Minibinder design against an Ignavibacteria FAD-dependent oxidoreductase

Target, FAD-dependent oxidoreductase from Ignavibacteria bacterium: MKIFKKLKDYTIIYKGYEEICENTLAFYFDSKDSGYSFEAGQYAYFSVSDSKFKDEKGNSRPFSFASSPLIKDKIMIAVRNNSSVFIKNLTELPAGAEVFLSKPAGGLAFSGDHSLPAVFISGGTGITPARSIIESSVLSRSSQRIYLFYSNKSESLAAFLEDFRSWSETSDNFSFIPLIEDTNNVKWKSEFGIIDETILKKYLNDLVNYRFYLTGPEKMVASVKNILSENKVLPENIQTENF

Starting binder: SEEEEIERDVAELAAEVKSASDAEFQALVPDIFDLGFAYGEGHEYARQVVEAIASKEDPEQGRRHLEKLLRLAREDDDHFNAAILREGLEEMDR

The predicted pose of the binder on its target:
Amino acid sequence: MKIFKKLKDYTIIYKGYEEICENTLAFYFDSKDSGYSFEAGQYAYFSVSDSKFKDEKGNSRPFSFASSPLIKDKIMIAVRNNSSVFIKNLTELPAGAEVFLSKPAGGLAFSGDHSLPAVFISGGTGITPARSIIESSVLSRSSQRIYLFYSNKSESLAAFLEDFRSWSETSDNFSFIPLIEDTNNVKWKSEFGIIDETILKKYLNDLVNYRFYLTGPEKMVASVKNILSENKVLPENIQTENF
Amino acid sequence: SEEEEIERDVAELAAEVKSASDAEFQALVPDIFDLGFAYGEGHEYARQVVEAIASKEDPEQGRRHLEKLLRLAREDDDHFNAAILREGLEEMDR
């Protein structure tokens, strides 16, 4: 098809994958010679031309970058192992194979506002654009104050916990607040439950003084957006992506 | 230009999906995902395709086509296009 040629603007090299937590795969790419550049919080279409398995969809799928654009030689994405044909094709792709990227697009528009701290409220694989932004902030030693409220049903479903813990220990401007719903985890030393007004106010002052980025399951995004609206947070200070 | 060619191809796809039977629509699904949804500026192109389907002469057929695309997008966790498709379905329900 004509469109497949146009999705081959950039070439990156597949390096493999790993299961990074329960039912979650990270895919790694070498981007050193690609000339590719993106902004943190963006996504792109990933295309595989020599697919072993076919479905009724095309050969391209959009994924948010989970790694910082400041890392010029590597790209990472993280996805649910959802048994889709595209994910199966990618897991069976040999290391060294070419993968093609579209120009980067959309996603979260994180421009950084040094007068207002940023609050990420993320669930499940909605963590990926937040991780890209937070890693960029840490690597650049940004003075931007960032909070991450990271909600998962269980610890085993929460990707990248050690990364966020390490970054919160090494950056004075990053606060990490993970939550799990599984109250039977006796080793868990962080918050239990869902993200609600009580948890937000435990760690944040007057909510009108923050910019919010909500990325996760539709129900969580809607619930938190209602809480913010009831607390007079202006719509221009709220960005959302349903995952 | 490349951009002008893409815009023409998207306009052609939109016209095709607007008049497509169920069988013709099925054959267009790969093109919808590769052309209408795949470009970085693609929220505009995706919205053109979704609007064309939503404005079909047979609205029940249009709804079935959008619902199929939404299911397919969700199978891949394609939340970007799922949001646009959901908006199109909500517009049809008004």

All structures here are modeled, so every effect on binding is a prediction rather than a measurement.

1. Phe80Ser changes a residue in the binder's fifth helix that rests against target Tyr43, Pro62 and Glu241. The candidate is a poorer predicted binder than the starting baseline. The binder shifts, and Ser80 only grazes target Glu218 and Asn242. A small polar side chain probably cannot fill the ring's space.

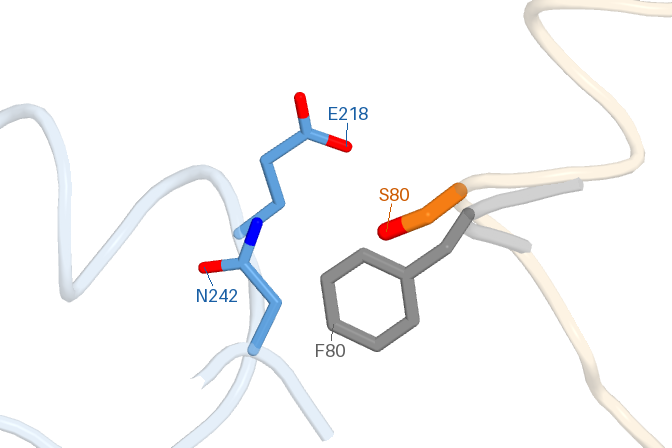
Phe80Ser near target Glu218 and Asn242, with the old binder overlaid on the new pose, the old side chain gray, the new one orange and target residues blue. Each close-up shows one of several predicted models, with close polar atoms joined by dashes; the text counts only contacts that most of the models share.

2. Phe80Ala replaces the same ring, beside target Tyr43, Pro62 and Glu241, with a methyl group. By the model, binding becomes less likely. Ala80 scarcely reaches target Tyr43. Since polar and nonpolar substitutes both fall short, lost bulk is the likely cause.

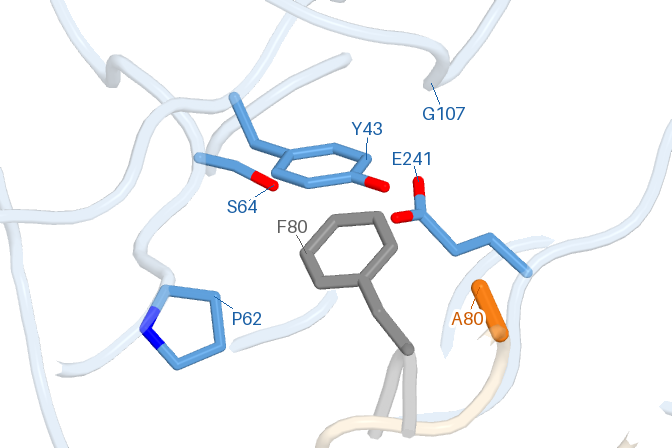
Phe80Ala with target Tyr43, Pro62 and Glu241.

3. Leu72Ala/Asp76Gly/Asp77Asn alters the end of the fourth helix and the following loop. Leu72 lies against target Glu56 and Lys57, Asp76 forms salt bridges with Lys57 and Arg61, and Asp77 hydrogen-bonds to Asn82. This is a far poorer predicted binder, with no reliable placement on the target. Losing packing and charge pairing together may be responsible, but the mutations cannot be separated.

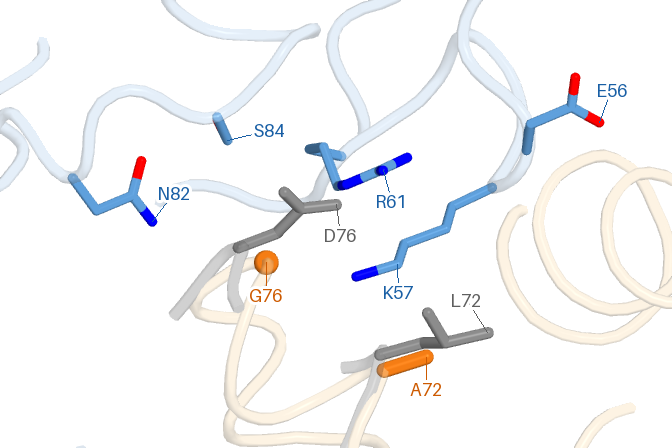
Leu72Ala and Asp76Gly with target Glu56, Lys57 and Arg61.

4. In Phe37Lys/Asp77His/Arg86Asn, the original Phe37 backbone hydrogen-bonds to target Tyr45, Asp77 bonds to Asn82, and Arg86 brushes Glu218 and Asn242. The candidate is less likely to bind, by the model. Lys37 lies against target Phe4 and Tyr45, His77 keeps the Asn82 bond, and Asn86 has no stable partner. Binder Asp34 and Ala38 also lose contacts, suggesting a disturbed second helix.

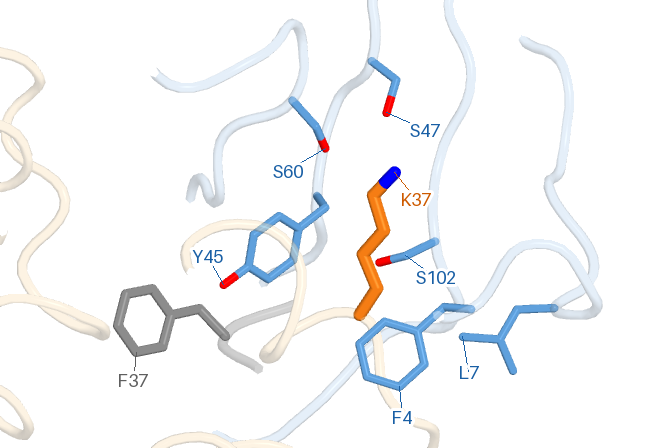
Phe37Lys with target Phe4 and Tyr45, the old binder overlaid on the new pose.

5. Val29Ile/Tyr39Lys/His79Phe spans the second helix, the next loop and the fifth helix. Val29 grazes target Glu56 and Lys57, Tyr39 contacts Ile3 and Lys6, and His79 contacts Glu241, Asn242 and Phe243. The result is a better predicted binder and becomes the baseline. Ile29 remains marginal, Lys39 keeps target Lys6, and Phe79 settles against target Phe243. Aromatic packing may help, though this candidate alone cannot assign credit.

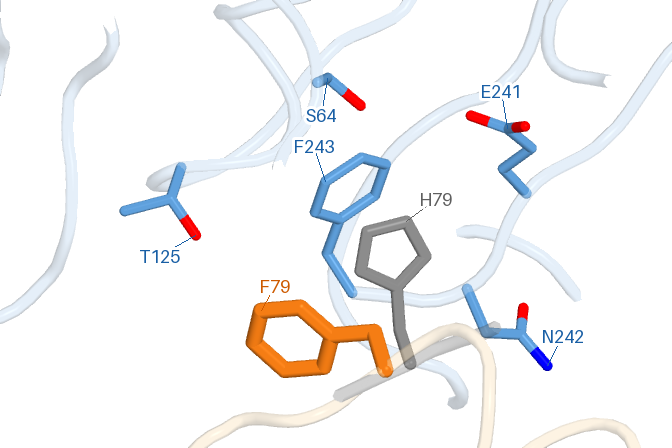
His79Phe with target Glu241, Asn242 and Phe243.

6. Phe79His restores the original residue where the baseline's ring meets target Phe243. The model makes this candidate less likely to bind. His79 touches target Asn242 as well as Phe243, but its smaller, more polar ring probably packs less well. This isolates a contribution from Phe79, which stays.

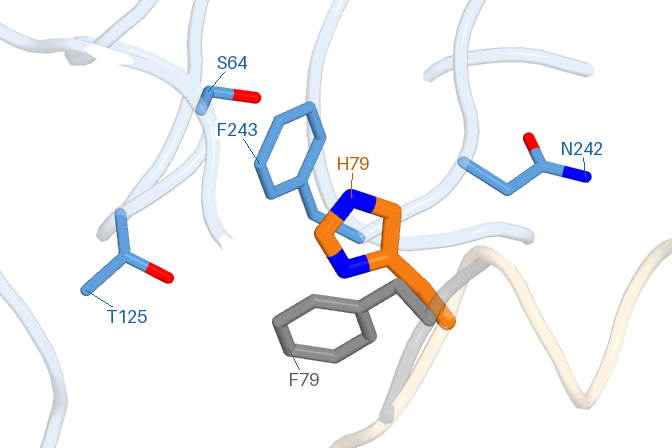
Phe79His with target Asn242 and Phe243.

7. Ala27Phe/Leu35Ile/Asp76Gln changes residues that respectively skim target Met1, rest on Phe4, and pair with Lys57 and Arg61. It is a much poorer predicted binder, and no dependable pose emerges. As in candidate 3, Asp76 loses its charge, which points to those salt bridges, although both candidates carry other mutations.

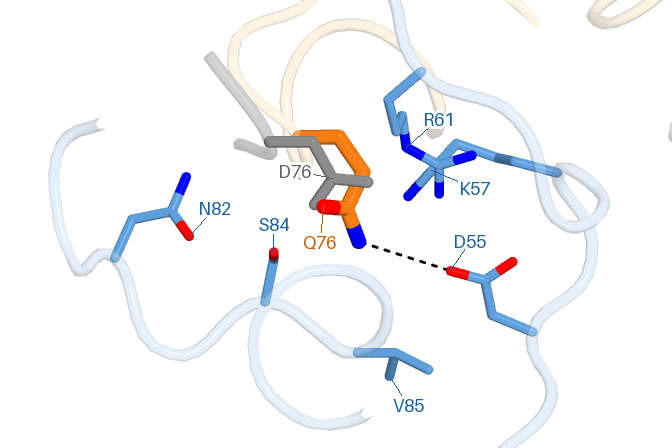
Asp76Gln with target Asp55, Lys57 and Arg61.

8. Asn81Phe replaces a fifth-helix residue that hydrogen-bonds to target Tyr45. The candidate is about as likely to bind as the baseline, by the model, and is not kept. Phe81 finds no lasting contact. The binder shifts, bringing its Phe37 against target Ser47 and Phe100, which may offset the losses.

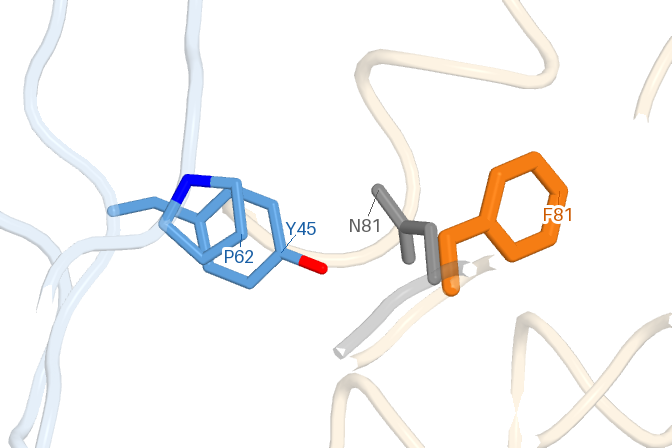
Asn81Phe with target Tyr45 and Pro62.

9. Asn81Asp puts a charge on that same partner of target Tyr45. This is a better predicted binder and the new baseline. Asp81 keeps the hydrogen bond and also packs against the tyrosine, while binder Asp78 gains a salt bridge to target Lys57. A carboxylate may accept the tyrosine's hydrogen bond more strongly and suit the nearby positive charge.

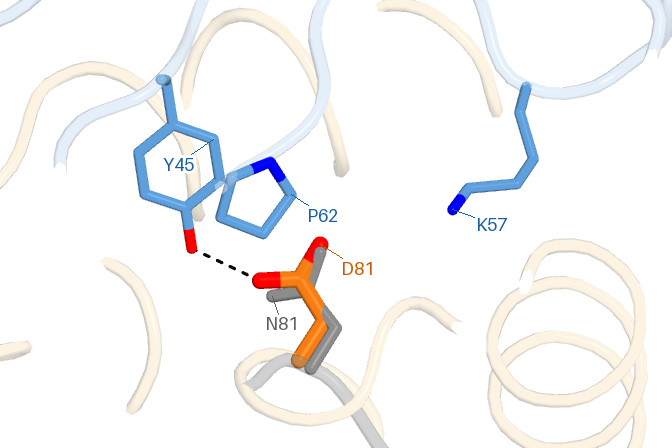
Asn81Asp with target Tyr45, Lys57 and Pro62.

10. Phe33Leu alters a second-helix residue lying against target Lys57. By the model, the candidate is less likely to bind. Leu33 still touches the lysine, but the binder moves and its first helix loses contacts with target Lys2 and Phe4. A flat ring may support the lysine side chain better.

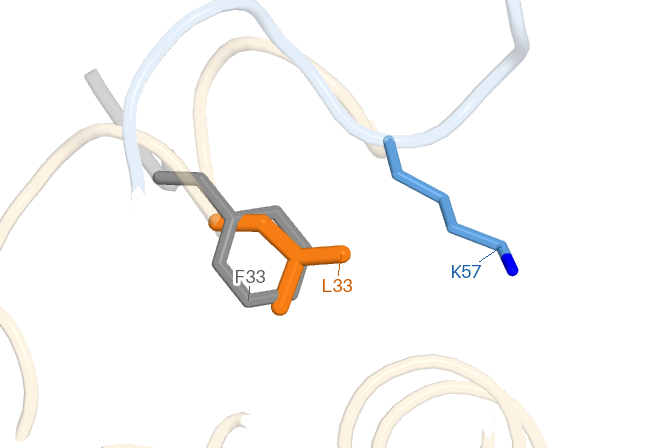
Phe33Leu with target Lys57.

11. Asp78Glu lengthens a loop residue that pairs with target Lys57 and rests on Pro62. A far poorer predicted binder results. The binder adopts a different pose, with Glu78 against target Arg80. Because the charge is unchanged, the extra methylene probably does not fit the original site.

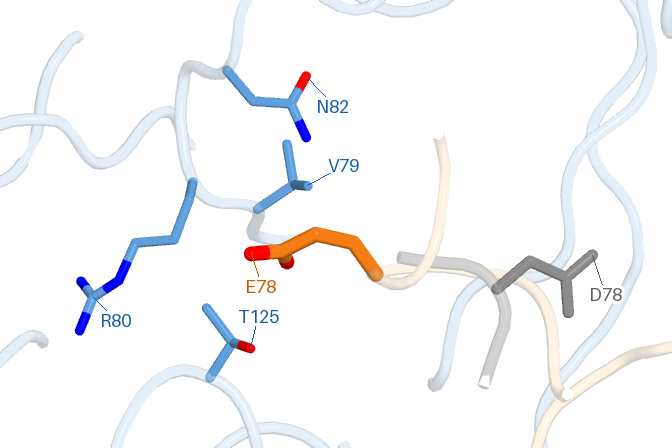
Asp78Glu with target Arg80 and Asn82, the old binder overlaid on the new pose.

12. His43Ile/Ala73Gln/Asp77Trp replaces the binder's His43, which packs and hydrogen-bonds with the target's Tyr43, along with Ala73 near target Lys57 and Asp77, bonded to target Asn82. Binding is much less likely, by the model. Ile43 and Gln73 hold no stable contacts, and Trp77 lies against target Arg80 and Asn82 in a shifted pose. Lost hydrogen bonds and added bulk could both contribute.

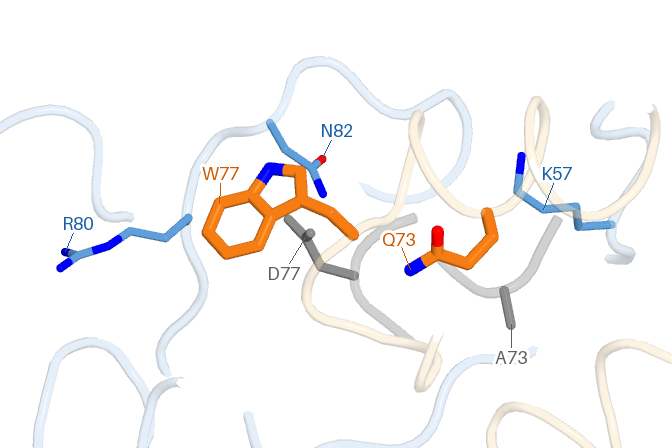
Asp77Trp and Ala73Gln with target Lys57, Arg80 and Asn82.

13. Lys68Pro changes a fourth-helix residue that forms a salt bridge with target Glu56. The candidate is a poorer predicted binder. Pro68 has no steady partner, and binder Leu72 and Asp76 lose interactions with target Lys57. Proline lacks a backbone NH and may distort the helix carrying them.

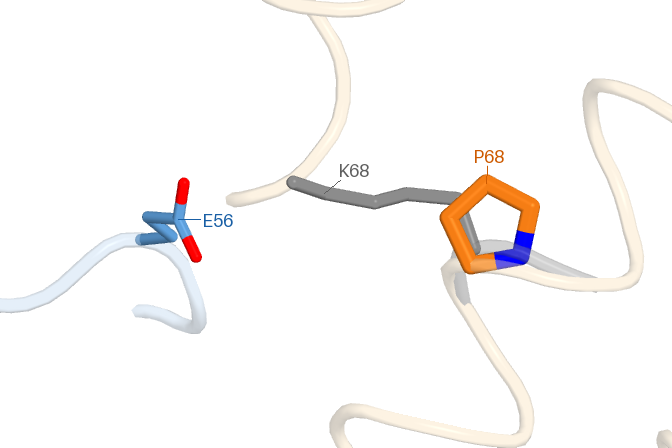
Lys68Pro with target Glu56.

14. Asp78Asn neutralizes the loop residue that contacts target Lys57 and Pro62. The model finds this candidate more likely to bind, so it becomes the baseline. Asn78 stays on Pro62, and binder Glu75 takes over the salt bridge to Lys57, although several contacts with target Glu56 disappear. Together with candidate 11, this suggests that a short side chain matters more here than charge.

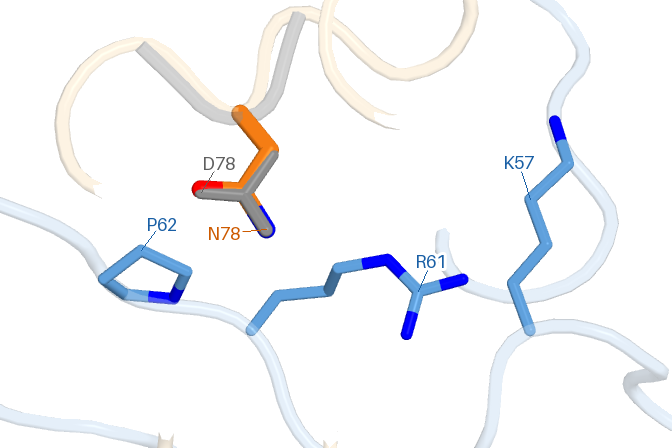
Asp78Asn with target Lys57, Arg61 and Pro62.

15. Ile29Lys changes a second-helix residue that only skims target Glu56 and Lys57. It is neither a better nor a poorer predicted binder, and the baseline stands. Lys29 forms a salt bridge with Glu56, perhaps worth little because it competes with water.

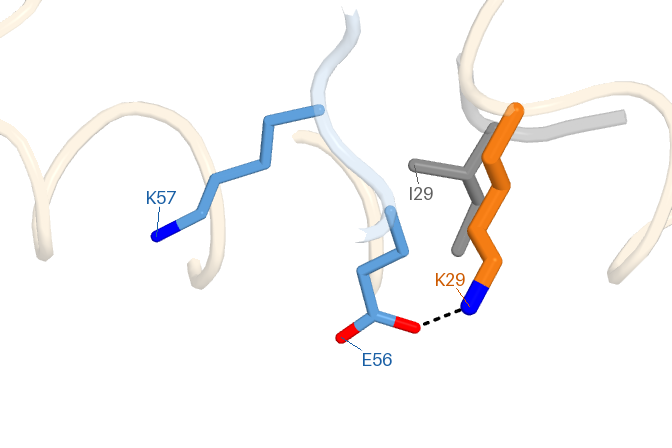
Ile29Lys with target Glu56 and Lys57.

16. Phe79Tyr adds a hydroxyl to the ring resting on target Phe243. By the model, the likelihood of binding is essentially unchanged, and Phe79 remains. Tyr79 touches target Asn242 and Phe243, as histidine did, so the six-membered ring probably matters more than the extra contact.

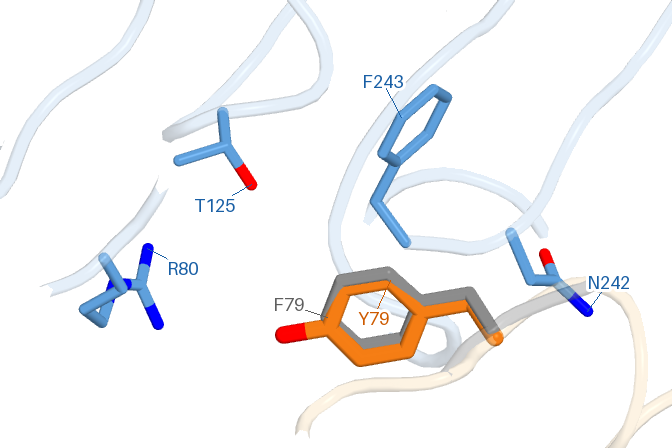
Phe79Tyr with target Asn242 and Phe243.

17. Asn78Glu/Phe79Leu/Arg86Leu replaces residues that respectively contact target Pro62, rest on Phe243 and pair with Glu218. The candidate is far less likely to bind, by the model. In a shifted pose, Glu78 meets target Arg80, Leu79 moves to Arg61 and Phe63, and Leu86 has no stable partner. Binder Asp34 also loses its backbone hydrogen bonds to the target. Glu78 repeats its behavior in candidate 11, but the other mutations may contribute.

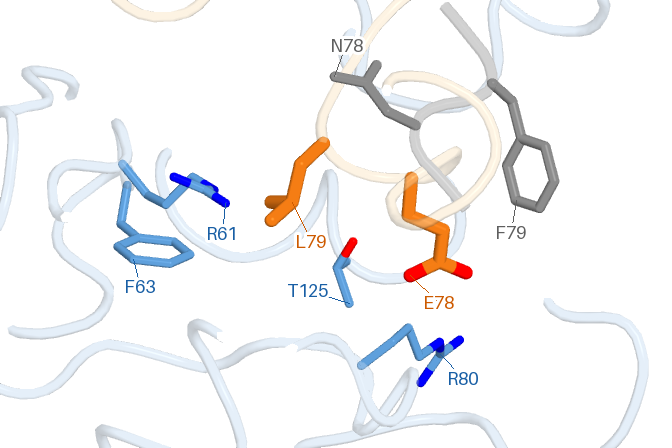
Asn78Glu and Phe79Leu with target Arg61, Phe63 and Arg80, the old binder overlaid on the new pose.

The best design is candidate 14, carrying Val29Ile/Tyr39Lys/Asp78Asn/His79Phe/Asn81Asp. It is a far better predicted binder than the start, with a confidently modeled interface.

Final binder: SEEEEIERDVAELAAEVKSASDAEFQALIPDIFDLGFAKGEGHEYARQVVEAIASKEDPEQGRRHLEKLLRLAREDDNFFDAAILREGLEEMDR

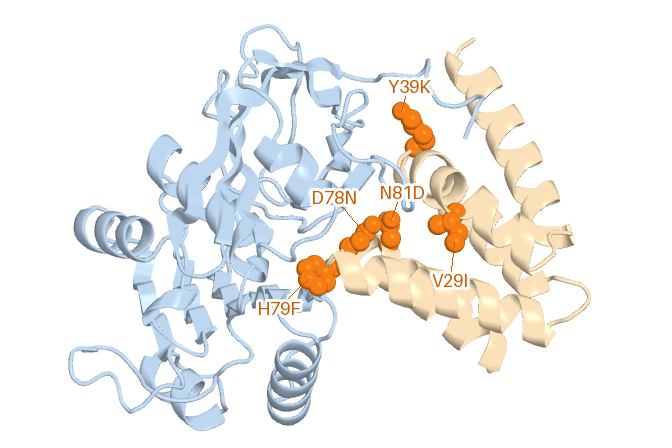
The final complex, with the target pale blue, the binder pale orange and side chains that differ from the start as orange spheres.

The predictions favor an interface centered on binder positions 76 to 81. They favor Phe80 against target Tyr43, Pro62 and Glu241, phenylalanine or tyrosine at 79 against target Phe243, a short neutral Asn78 on target Pro62, and Asp81 bonded to target Tyr45. Target Lys57 is flanked by binder Phe33 and Leu72 and paired with Glu75 and Asp76, the latter also reaching target Arg61.

The favored design also keeps hydrogen bonds from binder Asp34, His43 and Asp77 to target Asn59 and Ser60, Tyr43, and Asn82 respectively, though none is tested alone. The predictions disfavor small residues at 80, histidine at 79, glutamate at 78, leucine at 33 and proline at 68. Removing the charge at 76 also looks risky, on evidence from combined mutations only, while an added salt bridge from position 29 brings no predicted gain.